# Reshaping a nanobody against a Photobacterium FAD-binding protein

The surface this nanobody covers is a patch of β-strands, together with nearby helices and loops, on an FAD-binding FR-type domain-containing protein from Photobacterium. It mixes aromatic rings and prolines with charged side chains and exposed backbone.

Target sequence: MERTITQSTTPFKFVSMEWLNAHTLSLKLQPERPYPYRAGQYLALPLPASQKSMPFSIASKPTLVEGQKGNDHAAIEIQIGGVLPNSDLALDIAQFRSHWLHQQSLFLGPAAGDAYFRETNNPITVIAGGSGFSYAKSVVLEALSQPDTSSITLYWGAKSLADLYEHEAMMALSKQHPQFEYVPVVESLSSKSKAKAGDATKLHQGKLLDIFFANTSLKEEQDIYLCGRYQMVQTAYQQIVAINPELANRVHSDALPPQSVREKNHV

Starting nanobody: QLQLVESGGGLVQAGGSLRLSCTASGSTIFMGWFRQGPGKEREFVASIDYGGRIIYYVDSVKGRFTISRDNAKNTLYLQMNSLKSEDTAVYYCAAIDDYFSGTFDHWGKGTRVTVSS

Backbone model:
């Protein structure tokens, strides 16, 4: 008999399935037992029609219960991007909807990832490209829940405004929390964009990292969280460390080598 | 640009074993193996996250194949035991590019495995 390593799973009930834009689905799930995780972690989502399981960031933050994080039954959010009509992924979503309608549980393994939120008093910058926003959302929400957080800045870059699928929510969150600055960046603006001069003047056109490096001082101790395409994360990390080597262990991303390896590479 | 280079393919008799390697030019959170047999579509074989806590296999290889990685060397492995003629394929190393996009975006050129009866 073949021996299979079986990871412990937790049953989840479906709470909601909402489209955030034409290709991005928000999936909210209620764990039936306490599901520990830290802000910035991911889980594996089984996708039977796609014949694989894939990691997805947990876009929600854990709820603090009696001084313990991630030890609650609060719903979690998963954001599934790139859903095209008639794709295998669209079939997997249809199967999730069927499970929801028939009150069937979804079984998920433990959360993983080492680029989770660090509880410091440092200024926090989160740089997210595209669907890396799901990671950024978790980190931003957790940071905002901390007492005495000094400042939080989110740079969110995408090809177009439509791809900033929670843009209005981030604008609203920034207005609600003076310590939170939201910096949306798009590569192109549609000629059909309406003249909302106030909104348009807050929206940067250009490359995400150009905007970040032009607007952020890297001289002081700070925590920087990166999520997005591999090349963007590597370029950002290399340039940050070139400007201030003291930040090498303050840049957090699961697309970077572990801190122990980075420490060996800094003489 | 993340580069993936497979090695370790070759000719092996049915029932035999073979170990594939894939050297990556950098670290990534999620890597996997795919294969494409003669006249078939490319299919998923196995995947592993950085910490080795999230591991998946297609049913046809469970218990026979073992995926692992050595993060110090940026190297992904596939240990293939009890090989069958249907395991004959070009094996591709893959990694995600868009962080949690649900797709594998970086691919190696493949290494050929032939299982003779």
């Amino acid at each position: 008999m073949e021996r299979t390593i079986t990871q412990s799973t937790t049953p989840f009930k479906f709470v909601s399935m909402e489209w955030l834009n034409a290709h991005t689905l928000s999936l909210k799930l209620q764990p039936e037992r306490p599901y520990p995780y830290r802000a910035g972690q991911y889980l594996a989502l089984p996708l039977p029609a796609s014949q694989k399981s894939m990691p997805f960031s947990i876009a929600s933050k854990p709820t603090l219960v009696e001084g313990q994080k991630g030890n609650d039954h609060a719903a979690i959010e998963i954001q599934i991007g790139g859903v095209l009509p008639n794709s295998d992924l669209a079939l997997d979503i249809a199967q999730f909807r069927s499970h929801w309608l028939h009150q069937q549980s979804l079984f998920l393994g433990p959360a993983a990832g080492d680029a989770y939120f660090r509880e410091t008093n440092n200024p926090i910058t989160v740089i997210a490209g595209g669907s890396g926003f799901s990671y950024a959302k978790s980190v931003v929400l957790e940071a905002l829940s901390q007492p005495d957080t000094s400042s939080i800045t989110l740079y969110w870059g995408a090809k177009s405004l439509a791809d900033l699928y929670e843009h209005e929510a981030m604008m609203a969150l920034s207005k609600q929390h003076p310590q939170f600055e939201y910096v949306p960046v798009v590569e192109s603006l549609s000629s059909k964009s309406k003249a909302k001069a106030g909104d348009a003047t807050k929206l940067h056109q250009g490359k995400l990292l150009d905007i970040f490096f032009a607007n952020t001082s890297l001289k002081e101790e700070q925590d920087i969280y990166l999520c997005g395409r591999y090349q963007m994360v590597q370029t950002a990390y290399q340039q940050i460390v070139a400007i201030n080597p003291e930040l090498a262990n303050r840049v957090h991303s699961d697309a970077l080598p572990p801190q122990s390896v980075r420490e060996k590479n800094h003489v | 640009q993340l580069q993936l280079v497979e090695s370790g393919g070759g000719l092996v008799q049915a029932g035999g074993s073979l170990r594939l390697s894939c050297t990556a030019s950098g670290s990534t959170i999620f890597m996997g193996w795919f294969r494409q047999g003669p006249g078939k579509e490319r299919e998923f074989v196995a995947s592993i996250d950085y910490g080795g806590r999230i591991i998946y296999y297609v049913d046809s290889v469970k218990g026979r194949f073992t995926i692992s990685r050595d993060n110090a060397k940026n190297t992904l492995y596939l240990q293939m035991n009890s090989l069958k003629s249907e395991d004959t394929a070009v094996y591709y190393c893959a990694a995600i590019d868009d962080y949690f996009s649900g797709t594998f975006d970086h691919w190696g050129k493949g290494t050929r495995v032939t299982v003779s009866s």

Residues are numbered sequentially along each chain, without an antibody numbering scheme. The target's strands present Tyr42 and the stretch from Lys52 to Ser57, while Arg229, Tyr230 and the loop from Asp254 to Pro258 extend the site.

All structures here, and every gain, loss or tie in binding, come from calculation rather than experiment. Each design is made from the running best, initially the starting nanobody, and compared with it.

## 1. T103G

Binder Thr103 only grazes target Met54, and T103G removes its side chain. The design is predicted to bind more weakly and is dropped. No reliable bound arrangement emerges, so new contacts cannot be assigned. Glycine may make this binder loop too flexible to hold its shape.

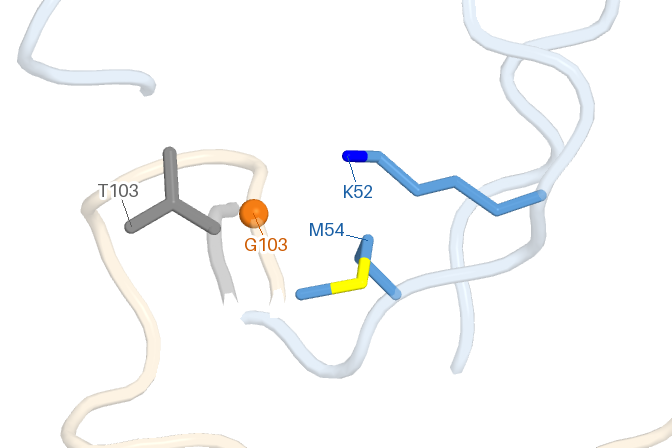
T103G beside target Lys52 and Met54, with the old side chain in gray, the new residue in orange and the target's residues in blue. In every panel, a dashed line is a polar contact in that particular model; the text follows the consensus of the predictions, so the two can differ.

## 2. S27E and R53Y

Binder Ser27 lightly contacts target Tyr230, Gln234 and Ala255 to Pro257, while binder Arg53 has a backbone hydrogen bond to target Gln7. With S27E and R53Y together, the nanobody is predicted to bind more weakly, and neither change is kept. Its placement on the target becomes uncertain. Glutamate might crowd the space around position 27, but the two effects cannot be separated.

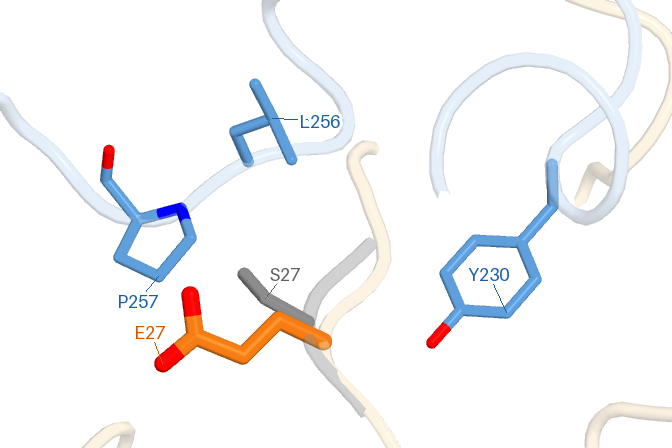
S27E near target Tyr230, Leu256 and Pro257.

## 3. S27M and Y50F

S27M lengthens the same lightly engaged serine, and Y50F removes the hydroxyl from binder Tyr50, which rests against target Pro258. This pair is predicted to bind more weakly and is set aside. The model again finds no convincing complex. Both designs that enlarge Ser27 lose ground, which could reflect limited room, although each carries a second change that may be responsible.

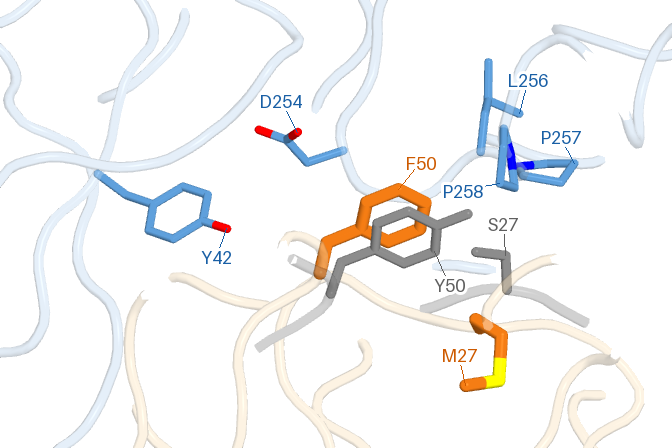
Y50F and S27M with target Tyr42, Asp254, Leu256, Pro257 and Pro258.

## 4. H106V

Binder His106 brushes target Tyr230, and H106V replaces its polar ring with a branched hydrocarbon. The result is predicted to bind more weakly, so the starting nanobody remains the running best. There is no dependable binding mode to inspect, and the faint original contact does not explain the loss.

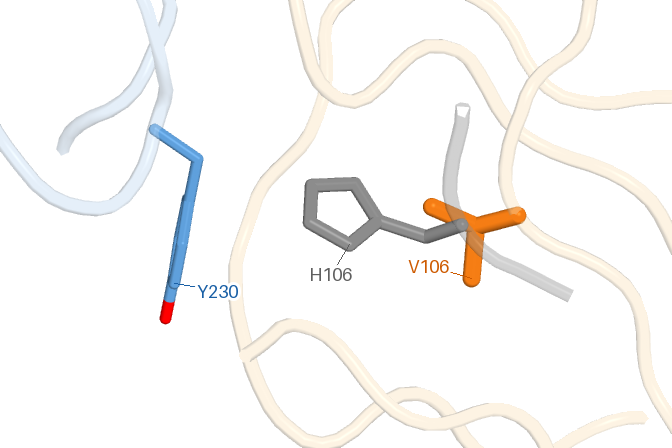
H106V next to target Tyr230.

## 5. Y99F

Binder Tyr99 lies against target Cys227. Y99F keeps the ring and removes its hydroxyl. The design is predicted to bind more tightly and becomes the running best.

Phe99 sits among target Tyr42, Pro55, Phe56 and Ser57, and its backbone hydrogen-bonds to that of Ser57. Its neighbours adjust too: binder Asp98 meets target Ser131, and binder Phe100 leaves target Ser57 for Thr24 and Gln79. A hydroxyl is costly to bury without a partner, so removing it probably lets the ring settle into this largely nonpolar site.

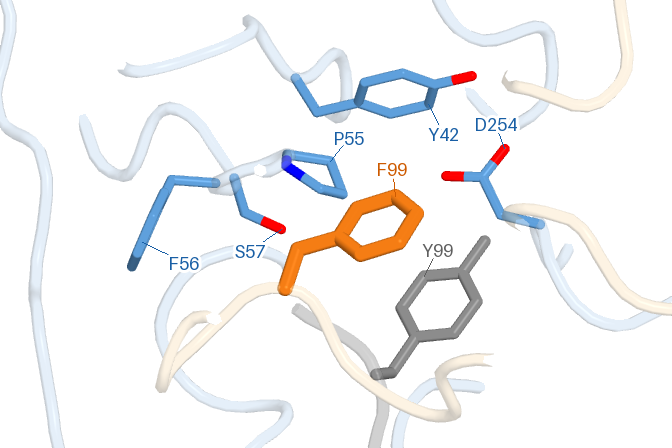
Y99F, with the old binder laid onto the new pose, among target Tyr42, Pro55, Phe56, Ser57 and Asp254.

## 6. F100S

Binder Phe100 now contacts target Thr24, Gln79, Gly81, Ser131 and Tyr165, and pairs its backbone with that of Gly81. F100S exchanges the large ring for a small polar group. The serine version is predicted to bind more tightly and is carried forward.

Ser100 preserves the backbone bond and sits against Ser131, with which it forms a hydrogen bond. Binder Ile96 gains contact with target Pro55, while binder Asp98 loses its packing against Ser131. A well-placed hydroxyl appears to be worth more here than broad contact, perhaps because the smaller residue also helps the loop seat.

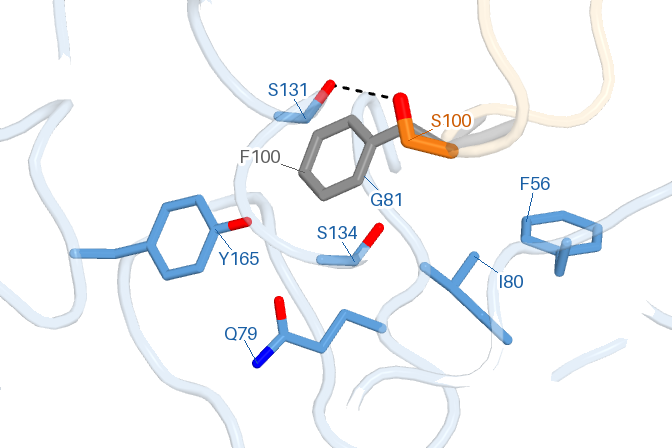
F100S with target Phe56, Gln79, Gly81, Ser131 and Tyr165.

## 7. D97E

Binder Asp97 lies against target Arg229 and Tyr230, forming a salt bridge with the arginine and a hydrogen bond to the tyrosine's backbone. D97E extends the side chain by one carbon. Predicted to bind more weakly, this design is discarded.

Glu97 retains the packing and salt bridge but loses the hydrogen bond, and binder Asp105 loses its own salt bridge to Arg229. Since the charge is the same, the likely problem is reach: aspartate seems to put its oxygen where the target backbone can use it.

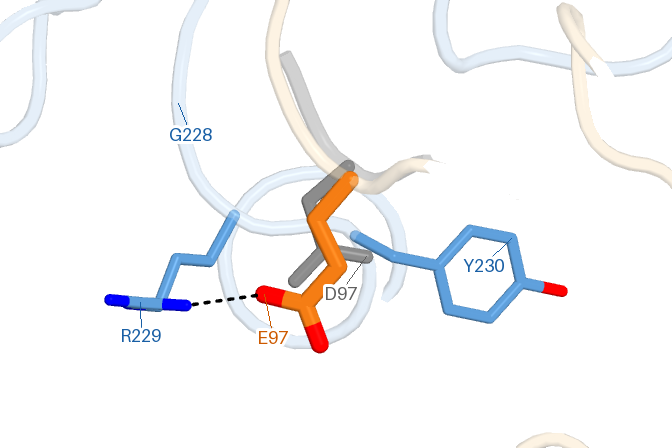
D97E beside target Gly228, Arg229 and Tyr230.

## 8. I96L

Binder Ile96 touches target Met54 and Pro55, and I96L moves the branch point of its side chain. The design is predicted to bind about as tightly as the running best, which keeps isoleucine. Leu96 holds on to Pro55 but no longer packs against Met54, suggesting that this position tolerates some variation in hydrophobic shape.

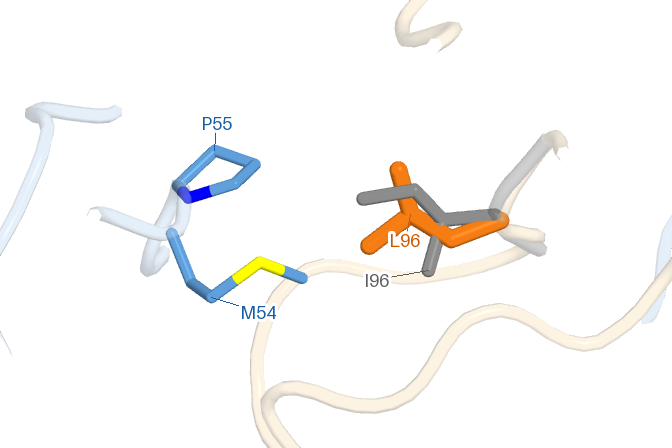
I96L with target Met54 and Pro55.

## 9. I29Y

I29Y puts an aromatic ring where binder Ile29 meets target Asp254 and Ala255. The nanobody is predicted to bind more weakly, and the change is not retained.

Tyr29 touches the same residues, and binder Ser27 and Asp97 gain backbone hydrogen bonds to target Tyr230. However, Asp97 loses its packing against Tyr230, binder Phe99 loses target Phe56, and the salt bridge from binder Asp105 to target Arg229 disappears. Accommodating the ring may shift the binder at the expense of contacts elsewhere.

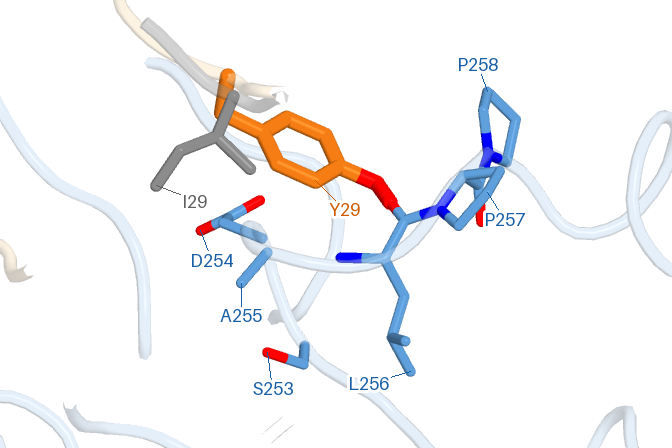
I29Y beside the target stretch from Ser253 to Pro258.

## 10. F30N

Binder Phe30 rests on target Pro55, and F30N substitutes a small polar amide. This design is predicted to bind far more weakly and is rejected. The nanobody can no longer be placed with confidence. Aromatic rings pack well against proline, and Pro55 also contacts binder Ile96 and Phe99, so the change probably breaks up a central hydrophobic cluster.

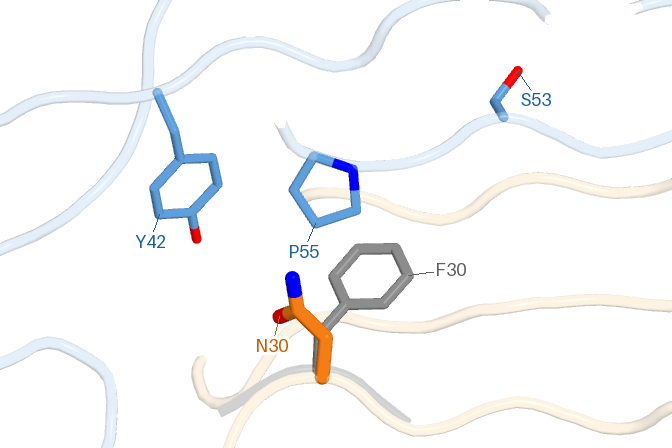
F30N near target Tyr42, Ser53 and Pro55.

## 11. S101N

Binder Ser101 makes only glancing contact with target Phe56, Gly81 and Leu89. With S101N, predicted binding is essentially unchanged, and serine stays. Asn101 skims the same residues and target Gly82. Neither side chain engages firmly, which may be why the exchange matters little.

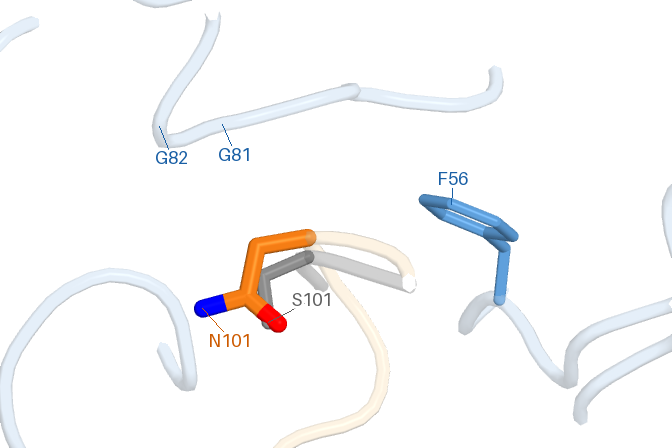
S101N with target Phe56, Gly81 and Gly82.

## 12. I29P

I29P replaces binder Ile29, still against target Asp254 and Ala255, with proline. The design is predicted to bind more tightly and takes over as the running best.

Pro29 keeps both partners, and the salt bridge from binder Asp105 to target Arg229 is lost, so contacts alone do not explain the gain. Proline is compact, unlike tyrosine, and may hold the backbone in a suitable shape. The result also suggests that the Asp105 bridge is dispensable.

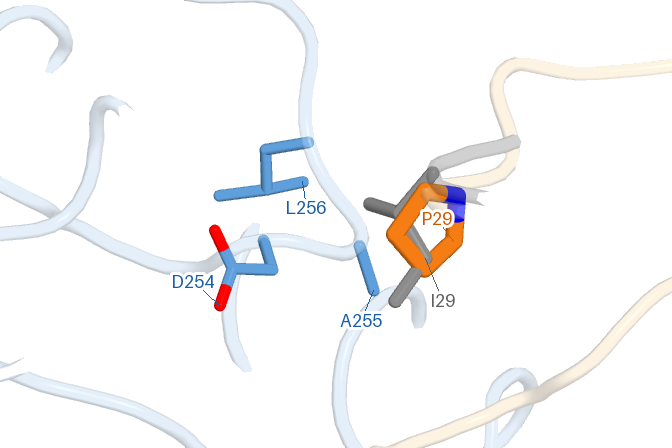
I29P beside target Asp254, Ala255 and Leu256.

## 13. D97N

In the running best, binder Asp97 contacts target Arg229 and Tyr230 and hydrogen-bonds to the Tyr230 backbone. D97N keeps its size and removes its charge. The amide version is predicted to bind more weakly, so aspartate remains.

Asn97 still touches Tyr230, but it no longer packs against Arg229, and its hydrogen bond moves to the backbone of target Gly228. Glutamate and asparagine both give up aspartate's bond to Tyr230, making that loss a plausible shared cause.

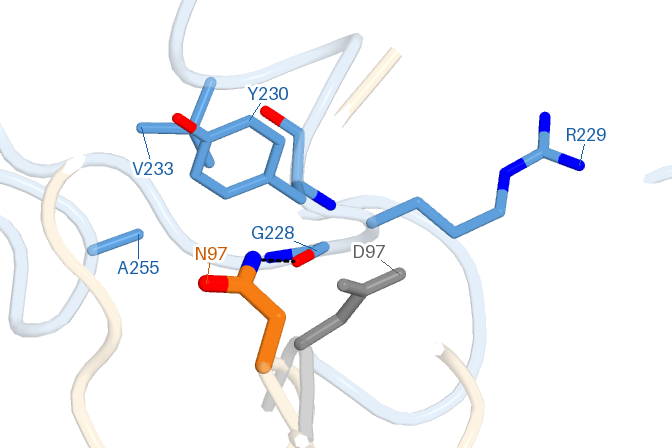
D97N among target Gly228, Arg229, Tyr230, Val233 and Ala255.

## 14. G51R and F104Y

G51R adds a long, positive side chain at binder Gly51, which has no consistent target contact. F104Y adds a hydroxyl to binder Phe104, which leans on target Met54. Together they give a design that is predicted to bind more tightly, and both are kept.

Arg51 reaches target Asp114, packing against it and forming a salt bridge, while Tyr104 stays on Met54. The new charge pair is a plausible explanation, but neither change is tested alone.

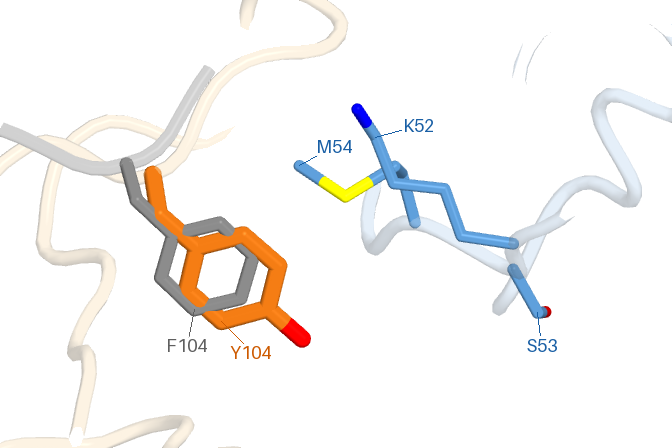
F104Y beside target Lys52, Ser53 and Met54.

## The final design and what the target wants

The overall best design carries I29P, G51R, Y99F, F100S and F104Y. It is predicted to bind far more tightly than the starting nanobody, and its interface is modelled with confidence.

Final sequence: QLQLVESGGGLVQAGGSLRLSCTASGSTPFMGWFRQGPGKEREFVASIDYRGRIIYYVDSVKGRFTISRDNAKNTLYLQMNSLKSEDTAVYYCAAIDDFSSGTYDHWGKGTRVTVSS

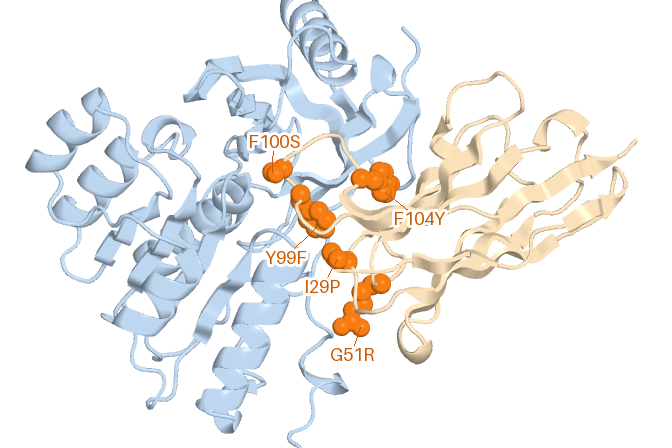
The whole final complex, with the target in pale blue, the binder in pale orange and side chains that differ from the start as orange spheres.

The predictions favor a hydrophobic centre around target Tyr42 and Pro55. On the binder, that means an aromatic ring at position 30, phenylalanine rather than tyrosine at 99, and isoleucine or leucine at 96.

Around that centre they favor short, precisely placed polar groups: binder Asp97 for the backbone of target Tyr230, and binder Ser100 for target Ser131. A compact proline at binder position 29 suits target Asp254 and Ala255. Binder Arg51 and Tyr104, facing target Asp114 and Met54, are supported only as a pair.

Above all, the predictions argue against trading binder Phe30 for a small polar residue. They also disfavor lengthening or neutralizing binder Asp97, and placing tyrosine at 29, glycine at 103 or valine at 106. Enlarging binder Ser27 may be worth avoiding too, though that evidence comes only from paired changes.